A binder to this site has two kinds of chemistry to satisfy at once. Aromatic and methionine side chains form a greasy helical patch, while the neighbouring strands and loops carry aspartates and backbone groups that need polar partners when water is displaced. The target is a polymerase beta nucleotidyltransferase domain-containing protein from Halarsenatibacter silvermanii, and the binder is a nanobody. All structures and binding changes here are computed, not measured in the lab.

Target sequence: MKNVIPRDHQDQVDKAVEILKEAGCDEIYVYGSILDKDKESSDIDLAVKGCPPDKFFKVYSELMFALDYPVDLIDLDRDKDFAEYLMSKGKLLNVS

Starting nanobody: EVQLVESGGGLVQAGGSLRLSCVASGIIDNLKFAAWYRQPPGNERDWVATIIGGSTQYADSVKGRFTVSRDNAKNTLYLQMNSLEPEDTATYYCWDKERYIWGQGTLVTVSS

Co-folded model of the target and the binder:
Amino acid sequence: MKNVIPRDHQDQVDKAVEILKEAGCDEIYVYGSILDKDKESSDIDLAVKGCPPDKFFKVYSELMFALDYPVDLIDLDRDKDFAEYLMSKGKLLNVS
Amino acid sequence: EVQLVESGGGLVQAGGSLRLSCVASGIIDNLKFAAWYRQPPGNERDWVATIIGGSTQYADSVKGRFTVSRDNAKNTLYLQMNSLEPEDTATYYCWDKERYIWGQGTLVTVSS
């Protein structure tokens, strides 16, 4: 399970987890093409639960500044349709 | 009622350009925290670009070819797509990250 994230991205994911936990997010997931060995993508797609709502966009901006790769951040508590989509596909990796 | 309506999609030859628009209605005052996503036929919805306040970021697959911009006076988000490739064929969706509202999508077909 922990070996699905490419090694050259693992440091970036670890940095993102630290930033997100410091902001108060309870659960942190990776999804998207970074989990697919057949796709060439540097993008880091993150999804979170339990983030304080008043911190979400601030921490998003921090990730955009801190990471070397493009980052997308989804709030699973707020985007119910997308959350259901991702969960039904089983393509969320907990990295908390 | 608050809505996002995308437009500007269509059929275009490879190497061509399109400009997509996303118009917000109702009480949306700005699309300050917004994104473009796309869903290729038979595939999952992929992130394309994000605007957060004054900062923009692009997926690697579109960097250098696509530009997101905002016209606050018109409450409109734009996606300028240049050097289009057949792999860019998808339904493109606008998303308000602040209010969690998706548009209905606009289809872009890039033929070789």

Numbering runs sequentially along each chain, without an antibody scheme. Mutations are always in the binder, and each mutant is compared with the parent sequence, the best design so far, which stays in place until bettered.

## Mutant 1

Could Thr56→His + Tyr100→His boost affinity for the target? No, predicted binding falls.

Binder Thr56 in CDR2 has no stable contact, whereas Tyr100 in CDR3 lies against target Asp75, Arg78 and Asp79. Histidine may cover that patch less well, but the mutant has no reliable pose to confirm this.

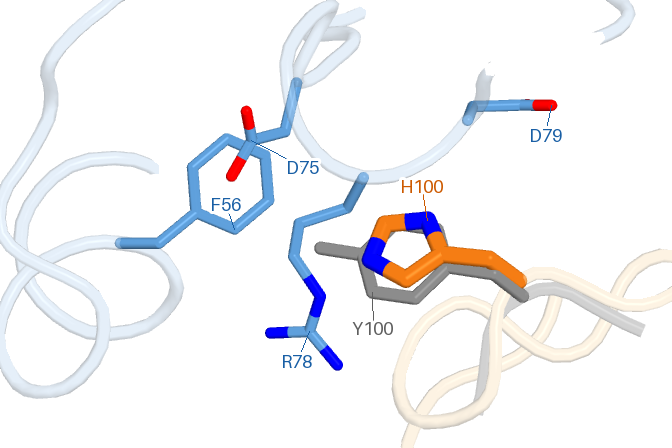
Tyr100→His overlaid on the parent's pose near target Asp75, Arg78 and Asp79, with the old side chain gray, the new one orange and target residues blue. In every panel, a dashed line is a polar contact in that particular model; only those that persist from model to model count as bonds in the text.

## Mutant 2

Should I expect Ile52→Tyr + Gln57→Arg + Lys97→Arg to leave binding intact, or change it? Expect a change for the worse.

In CDR2, Ile52 touches target Tyr60 and Met64, and Gln57 hydrogen-bonds to the target's Val71 backbone. In CDR3, Lys97 pairs with target Asp72. Every replacement is bulkier, so crowding could explain why the pose becomes uncertain.

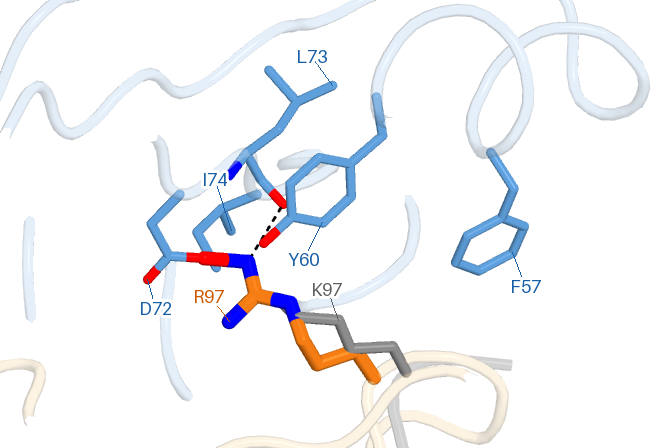
Lys97→Arg near target Phe57, Tyr60, Asp72 and Leu73.

## Mutant 3

Is the Asn30→Asp + Ile52→Val + Thr56→Pro mutant predicted to strengthen or weaken binding? It is predicted to strengthen it, and becomes the parent sequence.

Val52 keeps target Tyr60 and Met64 and adds Phe57. Pro56 grazes target Met64, while position 30 in CDR1 still has no lasting contact. Elsewhere, binder Phe33 gains target Phe56 and Tyr60, Arg45 forms a salt bridge with target Asp79, and Lys97 leaves target Phe57 and Tyr60. The binder seems to settle differently, though no single mutation can take the credit.

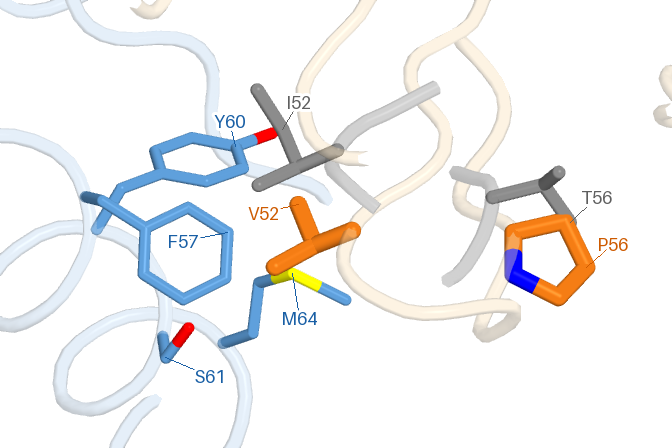
Ile52→Val and Thr56→Pro beside target Phe57, Tyr60 and Met64.

## Mutant 4

Could Phe33→His + Tyr100→Asp boost affinity? No, predicted binding drops sharply, with no dependable pose.

Phe33 in CDR1 nestles against target Phe56, Phe57 and Tyr60, a cluster probably less suited to polar histidine. Tyr100 hydrogen-bonds to the target's Asp75 backbone, and aspartate would put a negative charge near that acidic residue.

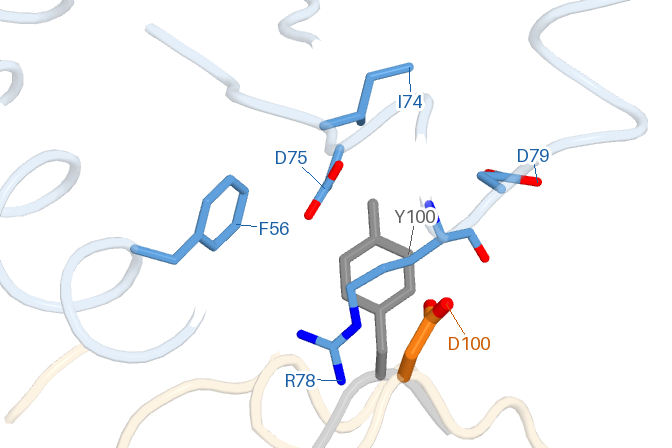
Tyr100→Asp overlaid on the parent's pose near target Asp75, Arg78 and Asp79.

## Mutant 5

Should I expect Lys32→Leu + Ser55→Ile to leave binding intact, or change it? Expect a large change for the better, making this the parent sequence.

Position 32 in CDR1 only brushes target Phe57, before and after. In CDR2, Ser55 merely grazes target Met64, but Ile55 packs against both Met64 and Phe65. Burying this greasy surface plausibly helps, although Leu32 may also contribute.

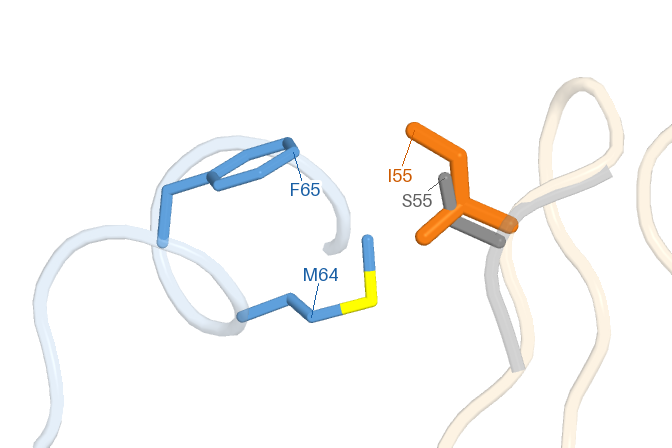
Ser55→Ile beside target Met64 and Phe65.

## Mutant 6

Is the Glu98→Gln + Tyr100→Ser mutant predicted to strengthen or weaken binding? It is predicted to weaken it greatly.

Glu98 in CDR3 bonds to target Arg78 through its own backbone, which glutamine could also do. Serine lacks the reach and broad ring of Tyr100, making it the likelier cause, though the pose is unresolved.

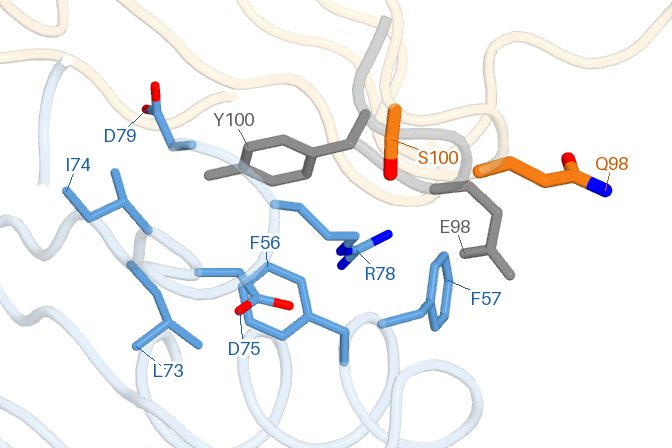
Tyr100→Ser and Glu98→Gln overlaid on the parent's pose near target Asp75, Arg78 and Asp79.

## Mutant 7

Could Thr50→Lys + Val52→Leu boost affinity? No, it is predicted to reduce binding steeply, and no clear pose emerges.

Both CDR2 residues rest on target Tyr60. Lysine brings length and charge to a hydrophobic surface. Leucine, like tyrosine earlier, may fit position 52 less well than beta-branched valine or isoleucine.

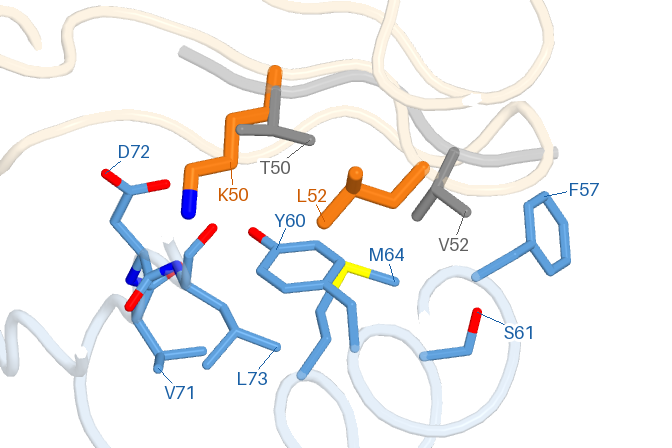
Val52→Leu and Thr50→Lys overlaid on the parent's pose near target Phe57, Tyr60 and Met64.

## Mutant 8

Should I expect Phe33→Ile + Thr50→Leu + Ile55→Asn to leave binding intact, or change it? Expect much weaker binding, without a settled pose.

The binder gives up a ring at the target's aromatic cluster, adds bulk at target Tyr60 and offers a polar amide to target Met64 and Phe65. Any of these could spoil the packing.

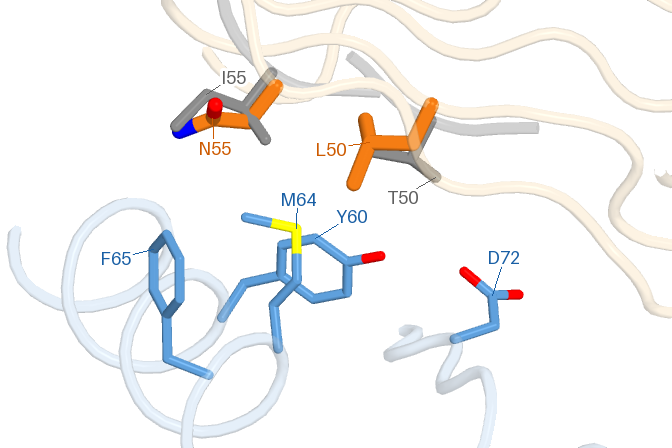
Ile55→Asn and Thr50→Leu overlaid on the parent's pose near target Tyr60, Met64 and Phe65.

## Mutant 9

Is the Gln57→Phe + Trp95→Arg mutant predicted to strengthen or weaken binding? It is predicted to weaken it severely.

Binder Phe57 packs against target Met64 and Phe65 but loses Pro70 and the hydrogen bond to the Val71 backbone. In CDR3, Arg95 replaces tryptophan's packing on target Asp79 with a salt bridge. Framework Glu44 also loses its hold on target Tyr85 and Lys91. The attractive new contacts apparently fail to repay these losses.

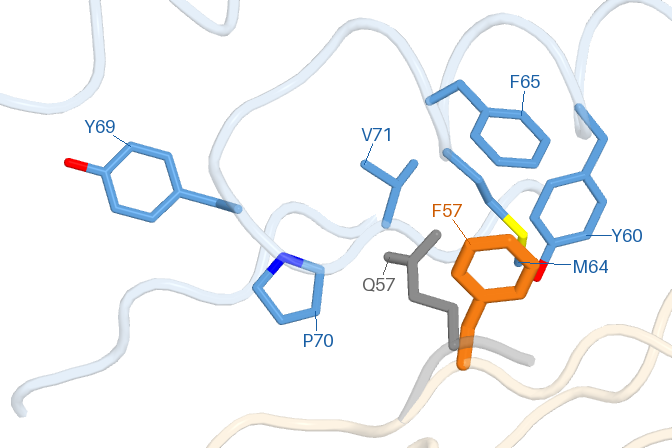
Gln57→Phe near target Met64, Phe65, Pro70 and Val71.

## Mutant 10

Could Gln57→Leu + Ala59→Tyr boost affinity? No, predicted binding is far weaker and the pose uncertain.

Leucine's side chain cannot hydrogen-bond to the target's Val71 backbone. Ala59 in CDR2 only skims target Asp43, and there may be no room for a tyrosine ring.

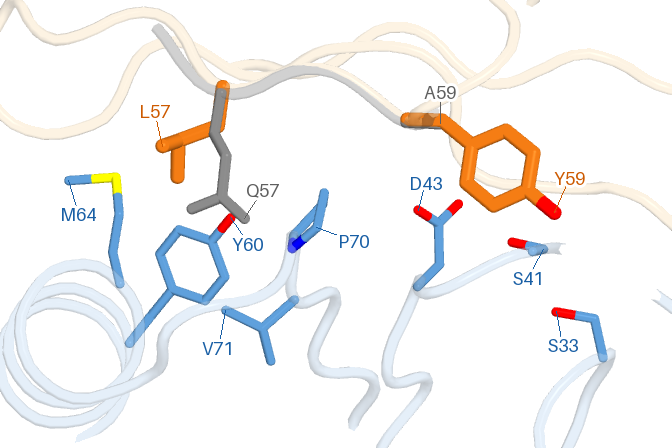
Gln57→Leu and Ala59→Tyr overlaid on the parent's pose near target Asp43, Met64, Pro70 and Val71.

## Mutant 11

Should I expect Leu32→His + Ile55→Met + Tyr100→Arg to leave binding intact, or change it? Expect a steep decline, with no trustworthy pose.

Leu32 has little contact to lose. Flexible methionine may fit target Met64 and Phe65 less snugly than isoleucine. Arginine could pair with the target's aspartates, but also approaches the like charge of target Arg78.

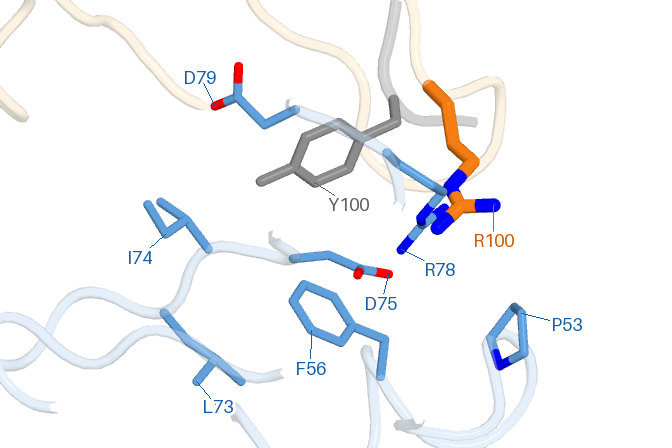
Tyr100→Arg overlaid on the parent's pose near target Asp75, Arg78 and Asp79.

## Mutant 12

Is the Ile28→Thr + Gly54→Asp mutant predicted to strengthen or weaken binding? It is predicted to strengthen it, and becomes the parent sequence.

Neither position 28 in CDR1 nor position 54 in CDR2 holds a lasting contact, before or after, and binder Gln57 stops packing against target Pro70. The contacts do not explain this gain.

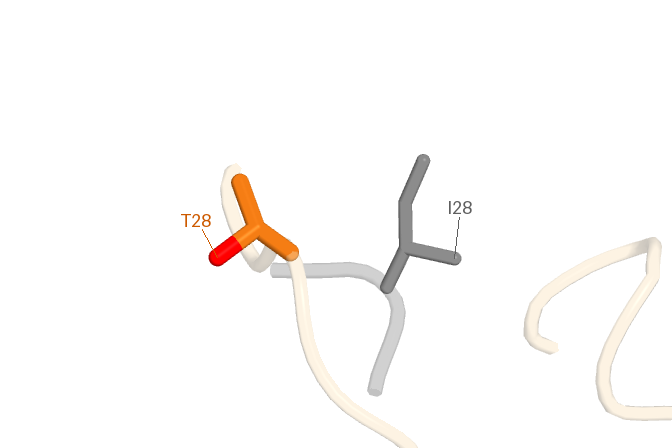
Ile28→Thr, with no target residue close enough to be drawn.

## Mutant 13

Could Lys97→Gln + Glu98→Asp boost affinity? No, predicted binding is greatly reduced, and the pose is left in doubt.

Lys97 hydrogen-bonds to the target's Leu73 backbone. Glutamine is shorter and neutral, but arginine also appeared in a mutant predicted to be weaker, so shape may matter as well as charge. Aspartate might additionally disturb position 98's backbone bond to target Arg78.

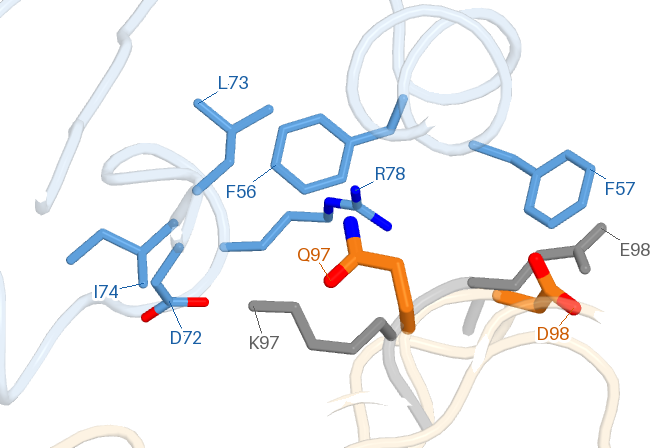
Lys97→Gln and Glu98→Asp overlaid on the parent's pose near target Asp72, Leu73 and Arg78.

## Mutant 14

Should I expect Ile55→Leu + Tyr58→Leu + Arg99→Phe to leave binding intact, or change it? Expect a large loss, with no firm pose.

Leucine keeps position 55 greasy but changes its branching against target Met64 and Phe65. Tyr58 in CDR2 and Arg99 in CDR3 only brush target Pro70 and Arg78, respectively. These contacts do not readily explain so large a drop.

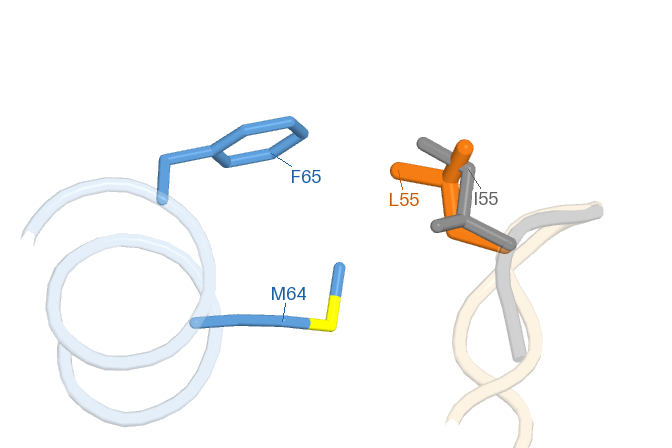
Ile55→Leu overlaid on the parent's pose beside target Met64 and Phe65.

## Mutant 15

Is the Phe33→Leu + Tyr58→Phe + Tyr100→Glu mutant predicted to strengthen or weaken binding? It is predicted to weaken it sharply, and the pose is unclear.

Position 58 loses only a hydroxyl at the interface's edge. More probably, leucine cannot replace a flat ring against the target's aromatics, or glutamate sits poorly between target Asp75 and Asp79.

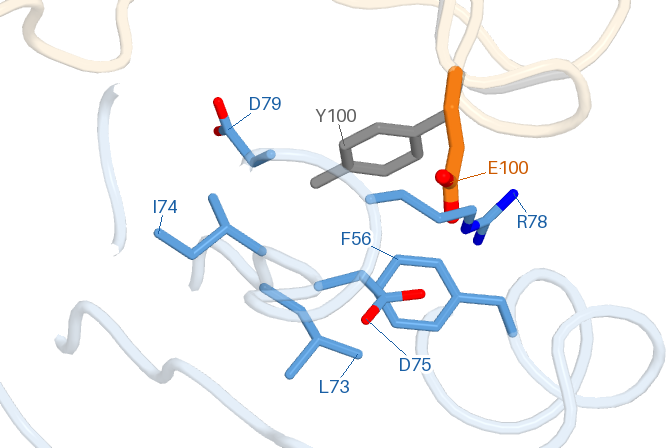
Tyr100→Glu overlaid on the parent's pose near target Asp75, Arg78 and Asp79.

## Mutant 16

Could Phe33→Gln + Tyr100→His boost affinity? No, predicted binding plunges, and no convincing pose forms.

Glutamine offers target Phe56, Phe57 and Tyr60 a polar group, while histidine may fall short of the target's Asp75 backbone. Polar and aliphatic substitutes for Phe33 have both accompanied losses, suggesting that its large nonpolar ring matters.

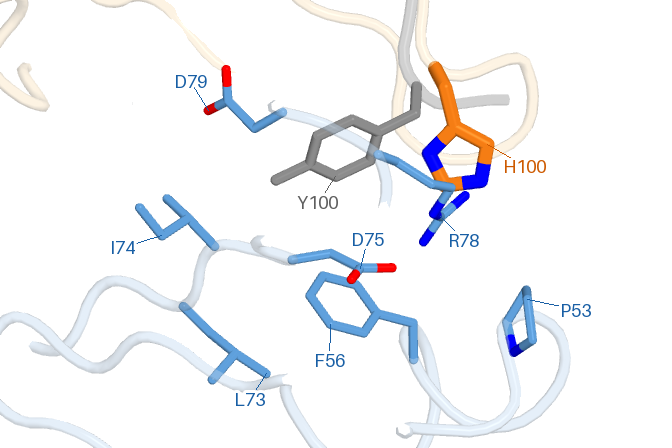
Tyr100→His overlaid on the parent's pose near target Asp75, Arg78 and Asp79.

## Mutant 17

Should I expect Lys97→Ala + Tyr100→Leu to leave binding intact, or change it? Expect far weaker binding and an undefined pose.

Neither new side chain can hydrogen-bond, so CDR3 probably loses its links to the backbone of target Leu73 and Asp75.

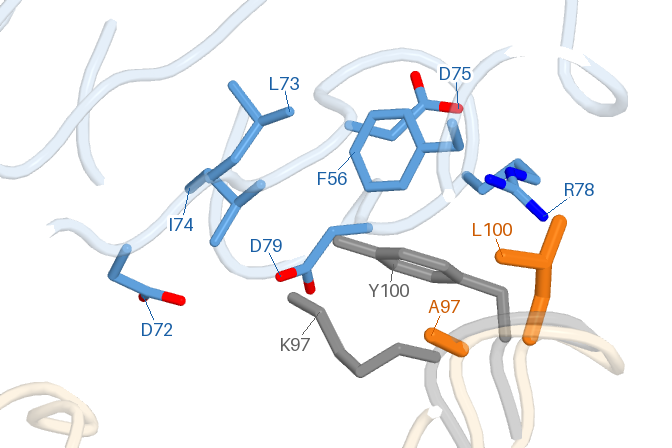
Tyr100→Leu and Lys97→Ala overlaid on the parent's pose near target Leu73, Asp75 and Asp79.

## Mutant 18

Is the Ile55→Arg + Gln57→Lys + Tyr100→Arg mutant predicted to strengthen or weaken binding? It is predicted to weaken it greatly, with no credible pose.

Positive charge might seem to suit an aspartate-rich site. However, positions 55 and 57 lie against nonpolar target Met64, and position 100 loses its ring beside target Arg78, so the charges are probably misplaced.

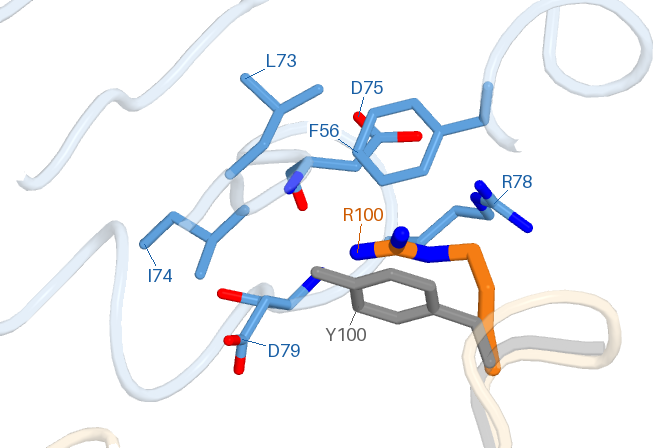
Tyr100→Arg overlaid on the parent's pose near target Asp75, Arg78 and Asp79.

## What the target favors

Mutant 12 is the best design, with a confidently modelled interface and much stronger predicted binding than the start. It carries Ile28→Thr + Asn30→Asp + Lys32→Leu + Ile52→Val + Gly54→Asp + Ser55→Ile + Thr56→Pro.

Final nanobody: EVQLVESGGGLVQAGGSLRLSCVASGITDDLLFAAWYRQPPGNERDWVATIVGDIPQYADSVKGRFTVSRDNAKNTLYLQMNSLEPEDTATYYCWDKERYIWGQGTLVTVSS

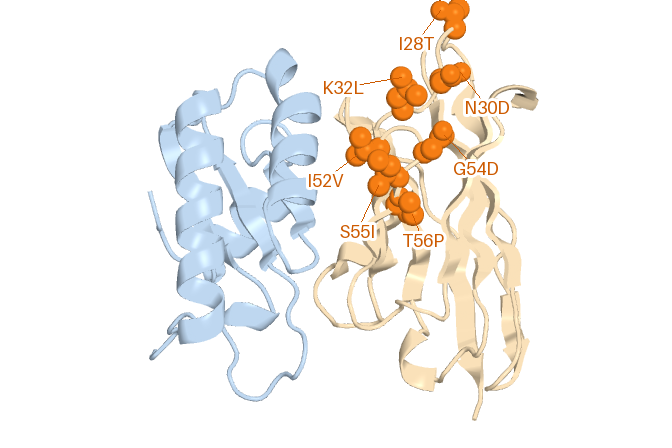
The final complex, with the target pale blue, the binder pale orange and side chains that differ from the start as orange spheres.

No mutation was tested alone, so preferences at individual positions remain inferences. Against the target's hydrophobic helix, the predictions favor aromatic Phe33 and compact, beta-branched Thr50, Val52 and Ile55 in the binder. Along the target's backbone, they favor hydrogen bonds from Gln57, Lys97 and Tyr100, whose ring also covers target Asp75, Arg78 and Asp79. Binder Trp95 adds packing on target Asp79, and the Glu98 backbone holds target Arg78.

The unmutated framework shares the modelled interface: Tyr37 and Trp47 meet target Asp72, Asp60 bonds to target Ser42, and Glu44 and Arg45 pair with target Lys91 and Asp79, respectively.

The predictions disfavor replacing the rings at binder positions 33 and 100, adding bulk at 50 and 52, putting charge against the greasy helix, and trading hydrogen bonds to the target's backbone for hydrophobic contact.